Thioredoxin is a small protein that reduces disulfide bonds in other proteins, and a bacterial version was the target for this nanobody. The site was a largely hydrophobic stretch of beta strand, together with the helices and loops around it.

Target sequence: MATQTLTQQNFDETVTGNDVVLVDFWADWCGPCKQFAPTFEKSSENHPDVVFGKVDTEAEQGLAAAANIRSIPTLMAFREGVLVFAQPGALPQSALEDLVGQVKALDMDEVRKQIAEQQAASE

Starting nanobody: EVQLVESGGGLVQPGRSLTLSCAASGSISNMLNAGWYRQAPGKQRELVAAISGIIIIEADSVKGRFTISRDNAKNSIYLQMNSLRPEDTALYYCARIDMLRRGTIYWGQGTQVTVSS

Structure prediction before any mutation:
């Protein structure tokens, strides 16, 4: 079963140790987070080769602060340990499935090149 | 800090078009990872379209009508809104996501789009 709880202790190793990781930042008080949770769970069942991680931002305040989470839900995707997608808000199932497909299809040589250009522009 | 300035909102008739612009300024101003969001009165803020690196995600409600684009030279993103409908009426926000700082999100103040006869 399909989603995995991420904590400050296992977050970095999960992200770096798996090819594709999606992360849902949520909290119990967040209505939209609870509405998104079944969609996230269903996609996790469709993609056993992808880690679908959930971070409870109330339980993991240090991790949420380090990620500067100011809005929930927030969805992140990592490919080969690289953050390749981060957007506030929930996605409908069709968009979440599209996201997974696009993450799997990334040319990571091109992505790393793009990130290097972004770092140079930020200096 | 990064500042985001939206423009291009206004009152338009149904079926017409608008282009929203969002320009980033400040010490770290690229728009490689950014998006457009909207919030109608009494509703939750929702994603309209996002561009993250080469990934483009669009909400189903706007597919075929709205197009997100980015101009790296101007540190700007745009939302071309065609075939506008009254249900597109909302406050439209730009967001920039700083992937170097674990996804830090910067929000603009919003630009109002009103679609009515």
């Amino acid at each position: 079963m399909a989603t995995q709880t991420l904590t400050q202790q296992n977050f970095d190793e999960t992200v770096t140790g798996n090819d594709v990781v999606l992360v849902d930042f949520w909290a119990d008080w967040c209505g939209p987070c609870k509405q998104f949770a079944p969609t996230f769970e269903k996609s996790s069942e469709n993609h056993p080769d992808v880690v679908f991680g959930k971070v409870d931002t109330e339980a993991e305040q240090g991790l949420a602060a380090a990620a500067n989470i100011r809005s929930i839900p927030t969805l992140m995707a990592f490919r080969e340990g690289v953050l390749v997608f981060a957007q506030p808000g929930a996605l409908p199932q069709s968009a979440l499935e599209d996201l997974v497909g696009q993450v799997k299809a990334l040319d990571m040589d091109e992505v790393r090149k793009q990130i290097a250009e972004q770092q140079a522009a930020s200096e | 800090e990064v500042q985001l300035v939206e423009s291009g909102g206004g009152l338009v008739q149904p079926g017409r078009s608008l282009t929203l612009s969002c320009a980033a300024s400040g010490s770290i101003s690229n728009m490689l990872n950014a998006g457009w969001y909207r919030q109608a009165p009494g509703k939750q803020r929702e994603l309209v379209a996002a561009i993250s690196g080469i990934i483009i995600i669009e909400a189903d409600s706007v597919k075929g009508r709205f197009t997100i684009s980015r101009d790296n030279a101007k540190n700007s993103i745009y939302l071309q809104m065609n075939s506008l409908r009254p249900e597109d009426t909302a406050l439209y926000y730009c967001a920039r996501i700083d992937m170097l700082r674990r996804g830090t999100i910067y929000w603009g103040q919003g630009t109002q789009v009103t679609v009515s006869s």

Nothing was measured in the lab: all structures and effects on binding were predicted by a model. Each candidate was compared with its parent, the best design up to that point. Residues are numbered sequentially along each chain, without an antibody numbering scheme.

## Candidate 1: I97H

Against the parent, I97H was predicted to bind more weakly. Ile97, in the nanobody's CDR3, had rested on the target's Ala86 and Gln87. The mutant could not be placed with confidence, but a polar ring is plausibly a poor substitute for a branched hydrocarbon against this strand.

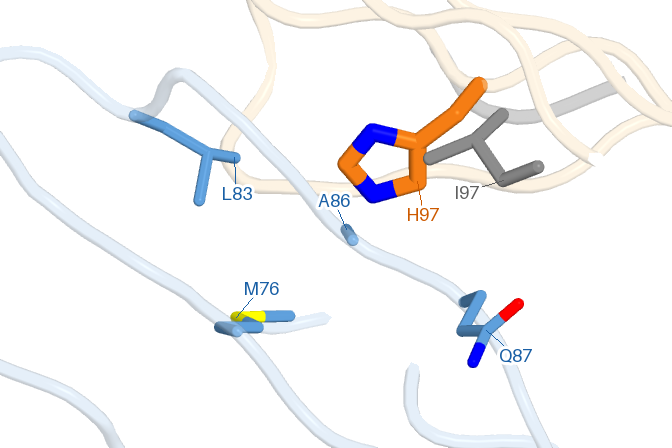
I97H near the target's Ala86 and Gln87, with the old side chain in gray, the new one in orange and target residues in blue. The close-ups each come from a single predicted structure, whose polar contacts are dashed; only those that persist from model to model count as bonds in the text.

## Candidate 2: S52A

With S52A, the modelled interaction was disfavoured. Ser52 in CDR2 had sat against the target's Phe85. Alanine removes only the hydroxyl, which suggests that this group was useful, though there was no reliable structure of the mutant to show how.

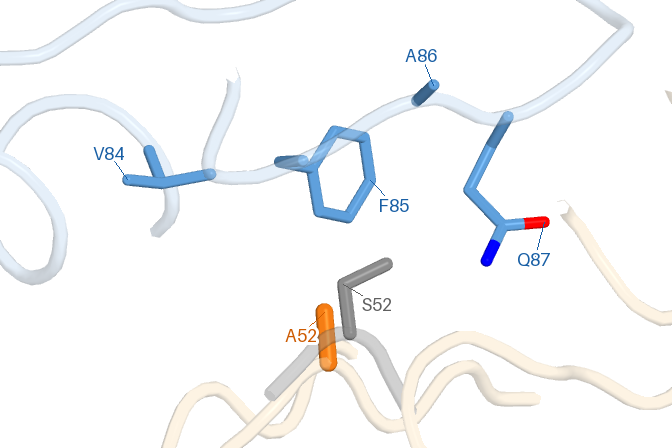
S52A beside the target strand from Val84 to Gln87.

## Candidate 3: I55L

Predicted binding went down with I55L. Ile55 in CDR2 had nestled among the target's Phe85, Leu99, Gln102 and Leu106. Leucine is similarly greasy but branches farther from the backbone, so shape may have mattered here. Its own placement was uncertain.

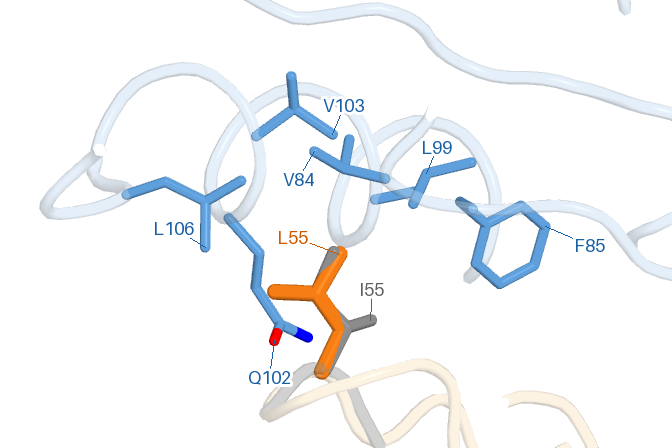
I55L among the target's Phe85, Leu99, Gln102 and Leu106.

## Candidate 4: I56N

I56N came out weaker than the parent in the prediction. Ile56 in CDR2 had hydrogen-bonded to the target's Gln102 through its backbone, which asparagine could in principle do too. With no dependable pose for the mutant, the contacts left this loss unexplained.

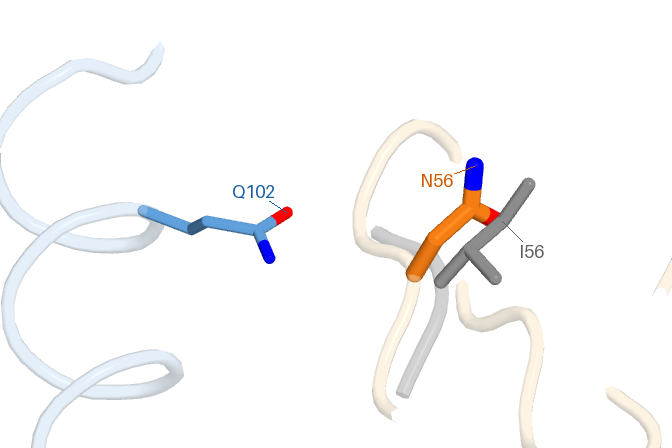
I56N next to the target's Gln102.

## Candidate 5: R102P

Under R102P, the computed interaction was strongly favoured, and this candidate became the parent. Arg102 in CDR3 had leaned on the target's Ala66 and Ala67. Proline kept Ala67 and reached Met76, Leu83 and Ala86, a nonpolar patch that probably suited its compact ring. It may also have stiffened the loop in a useful shape.

Next door, the nanobody's Arg101 gained contact with the target's Asn68, and its Gly103 made a backbone-to-backbone hydrogen bond with the target's Ala67. In exchange, nanobody Tyr37 lost its hydrogen bond to the backbone of target Pro88, and nanobody Leu100 left target Gln119.

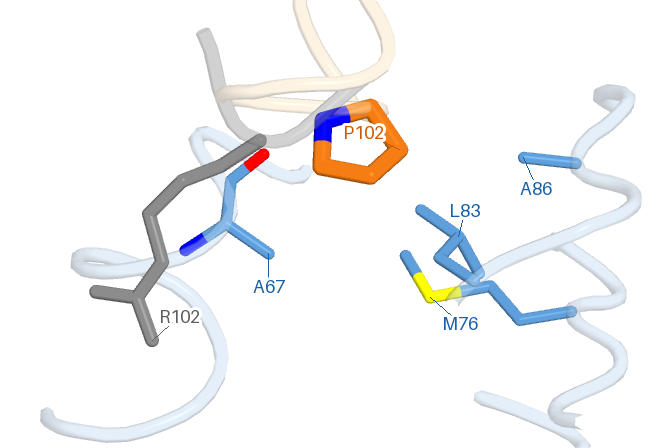
R102P near the target's Ala67, Met76, Leu83 and Ala86, with the old nanobody laid onto the new pose.

## Candidate 6: T104D

Expected binding fell with T104D. Thr104 in CDR3 had hydrogen-bonded to the target's Asn68; aspartate kept that bond and added a salt bridge to the target's Arg70. Nanobody Ile97 also gained contact with target Pro88, but nanobody Pro102 parted from target Ala67. The new charge pair may not have repaid the disturbed packing and the cost of stripping water from a carboxylate.

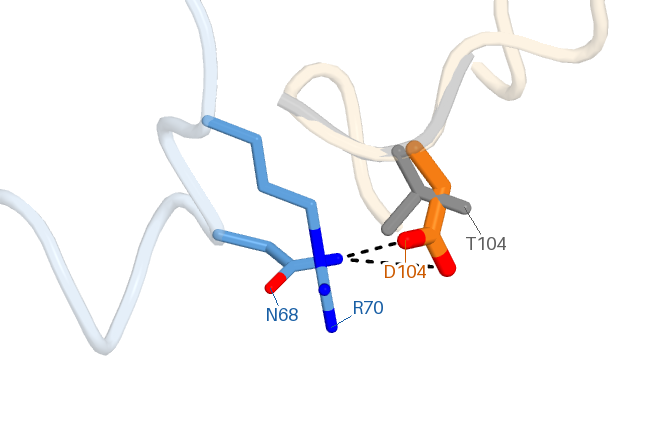
T104D with the target's Asn68 and Arg70.

## Candidate 7: I55N

Compared with the parent, I55N was predicted to be far weaker. It put a polar amide where the CDR2 isoleucine had met the target's Phe85, Leu99 and Leu106, and no trustworthy pose emerged. Taken with I55L, this suggested that the position needed both hydrophobicity and a particular shape.

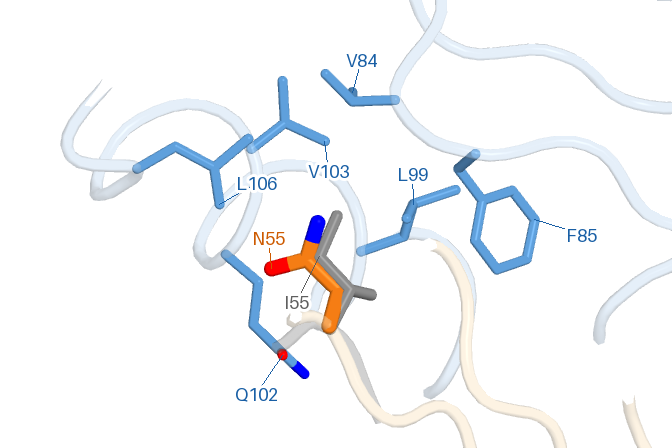
I55N laid onto the parent's pose, near the target's Phe85, Leu99 and Leu106.

## Candidate 8: N30R

The model disfavoured binding with N30R. Asn30 in CDR1 had lain against the target's Gln118, whereas arginine only grazed that residue and neighbouring Glu117. The longer, more flexible side chain seemed to give up a close contact without earning a salt bridge.

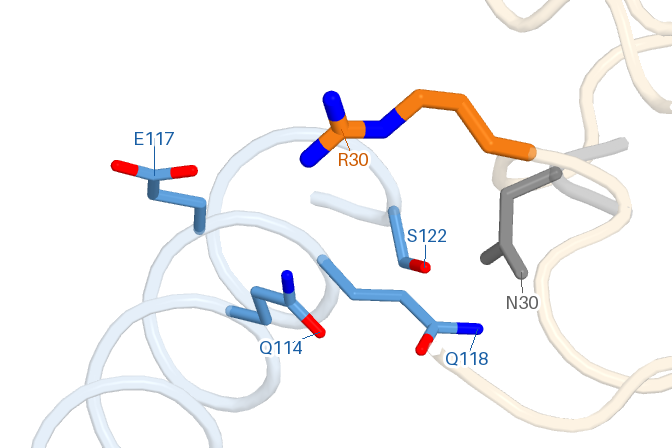
N30R near the target's Gln114, Glu117, Gln118 and Ser122.

## Candidate 9: P102L

Predicted binding dropped sharply with P102L. In CDR3, leucine retained proline's contacts with the target's Ala67 and Leu83 but lost Met76 and Ala86. The flanking Arg101 and Gly103 also lost their holds on the target's Asn68 and Ala67. New hydrogen bonds, including one between the backbones of Leu102 and target Asn68, apparently could not make up for a less well seated loop.

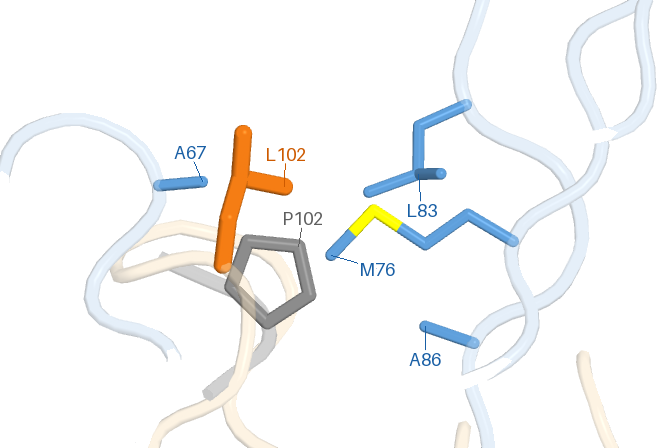
P102L among the target's Ala67, Met76, Leu83 and Ala86.

## Candidate 10: T104S

T104S gave weaker computed binding than the parent. Serine made a hydrogen bond to the target's Asn68 just as threonine had, so the contacts did not account for the difference. Threonine's extra methyl group may have helped to steady this part of CDR3.

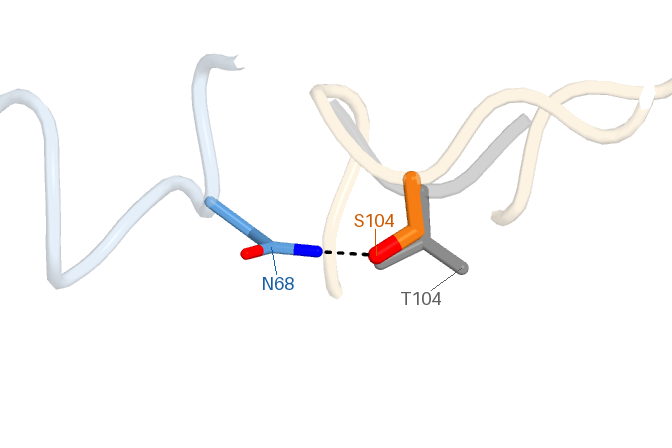
T104S beside the target's Asn68.

## Candidate 11: E58Y

With E58Y, the predicted interaction was favoured, and the mutation joined R102P in the parent. At this CDR2 position, glutamate and tyrosine alike only brushed the target's Ala95, so direct contact offered no explanation. The nanobody's framework Tyr37 did regain its hydrogen bond to the backbone of target Pro88, and the benefit may have been indirect.

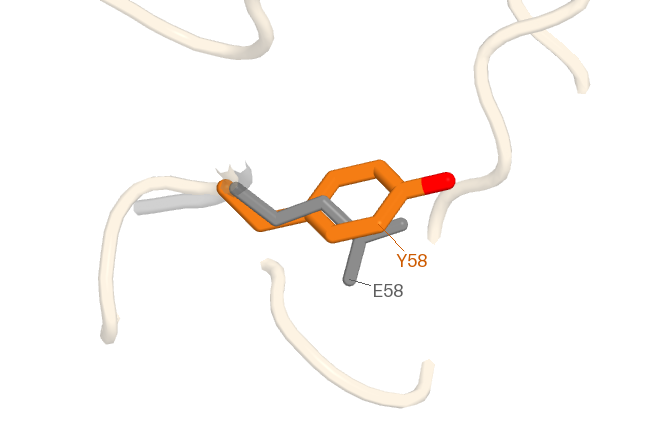
E58Y, with no target residue close enough to be drawn.

## Candidate 12: P102L alongside Tyr58

Modelled binding went down steeply when P102L was made in the new parent. Leucine now kept the target's Ala67, Met76 and Leu83, but again missed Ala86. The nanobody's Ser52 and Arg101 lost hydrogen bonds to the target backbone at Val84 and Ala65, respectively. Two similar results implied that hydrophobicity alone could not replace proline's geometry.

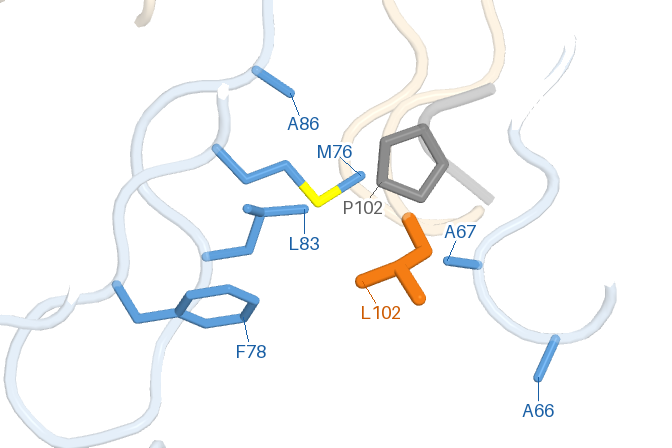
P102L near the target's Ala67, Met76, Phe78, Leu83 and Ala86.

## Candidate 13: I28E

I28E and the parent were about equivalent in predicted binding, so the mutation was not kept. Ile28 in CDR1 had made no lasting contact with the target, while glutamate reached Ser122. That residue lies almost at the end of the target chain, where an extra contact was perhaps worth little.

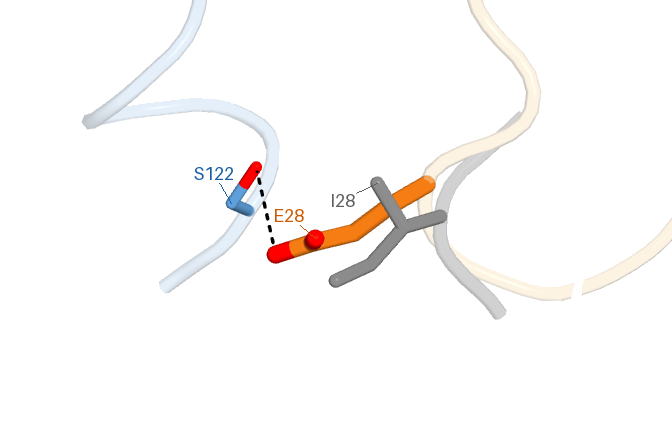
I28E next to the target's Ser122.

## Candidate 14: P102Y

Under P102Y, the modelled interaction was heavily disfavoured. Of proline's partners on the target, tyrosine kept only Ala67, and the nanobody's Arg101 let go of target Ala65 and Asn68. Nanobody Leu100 returned to target Gln119, but the aromatic ring was probably too bulky for the patch that proline had occupied.

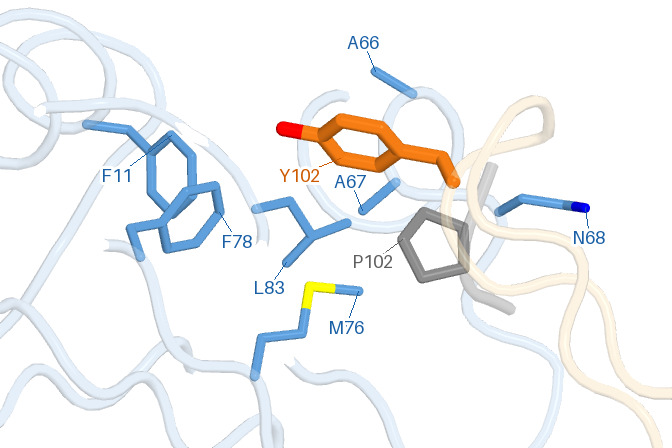
P102Y with the target's Ala67, Asn68, Met76 and Leu83.

## Candidate 15: T104L

Computed binding declined with T104L. Leucine still touched the target's Asn68 but had no hydroxyl to supply threonine's hydrogen bond. Elsewhere in CDR3, Arg101 lost its bond to the backbone of target Ala65, and Pro102 lost contact with target Ala86, hinting that the change had unsettled the loop.

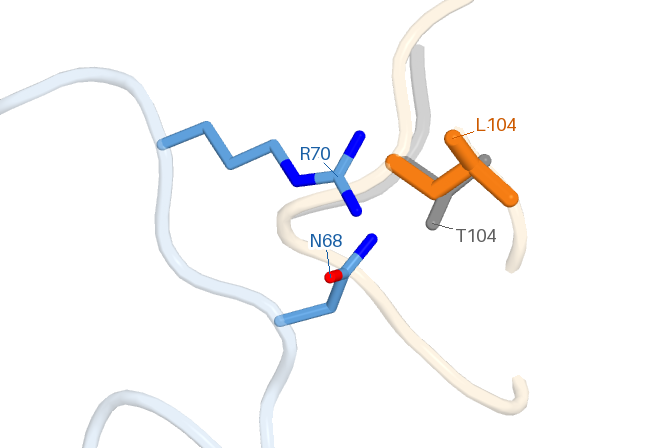
T104L near the target's Asn68 and Arg70.

## Candidate 16: T104H

Set against the parent, T104H was predicted to bind far more weakly. Histidine gave up the hydrogen bond to the target's Asn68 and scarcely reached its Arg70. Nanobody Arg101 lost its bond to target Ala65, and nanobody Pro102 came away from target Ala67 and Ala86. The larger ring seemed to fit poorly enough to disrupt its neighbours.

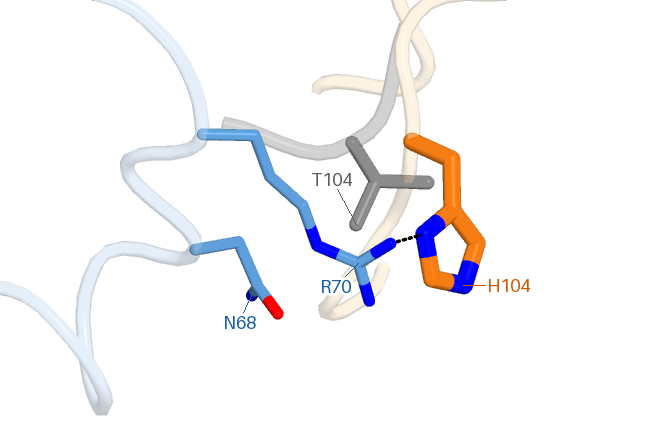
T104H beside the target's Asn68 and Arg70.

## The resulting design

The best design carried R102P/E58Y. It was predicted to bind far better than the starting nanobody, with moderate confidence in the modelled interface.

Final nanobody: EVQLVESGGGLVQPGRSLTLSCAASGSISNMLNAGWYRQAPGKQRELVAAISGIIIIYADSVKGRFTISRDNAKNSIYLQMNSLRPEDTALYYCARIDMLRPGTIYWGQGTQVTVSS

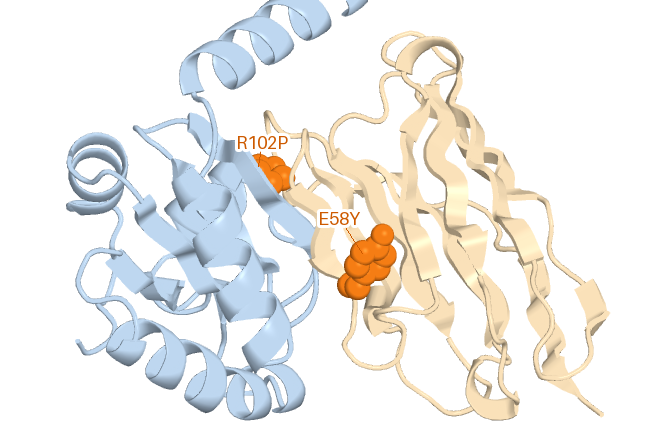
The final complex, with the target in pale blue, the nanobody in pale orange and the R102P/E58Y side chains as orange spheres.

## What this thioredoxin wants from a binder

The predictions favoured close hydrophobic packing along the target strand from Leu83 to Pro88. In the final nanobody, Met99 covered one end, while Ile97, Ile105 and the framework's Tyr37 and Trp107 gathered at the other. From CDR2, Ile55 and Ile57 met the target's Phe85 and Leu99. Isoleucine was preferred over the alternatives tried at nanobody positions 55, 56 and 97, serine over alanine at 52, and tyrosine over glutamate at 58. Framework Asp60 and Lys63 added polar links to the target's Ser94 and Asp98.

In CDR3, the model favoured a compact, rigid proline at 102, facing the target's Ala67, Met76, Leu83 and Ala86. At 104 it favoured threonine, which is small, branched and able to hydrogen-bond to the target's Asn68.

The predictions argued against polar replacements at nanobody positions 55 and 97, large side chains at 102 and 104, and arginine at 30. They also gave little reason to chase an extra salt bridge or hydrogen bond when it came with looser packing in CDR3.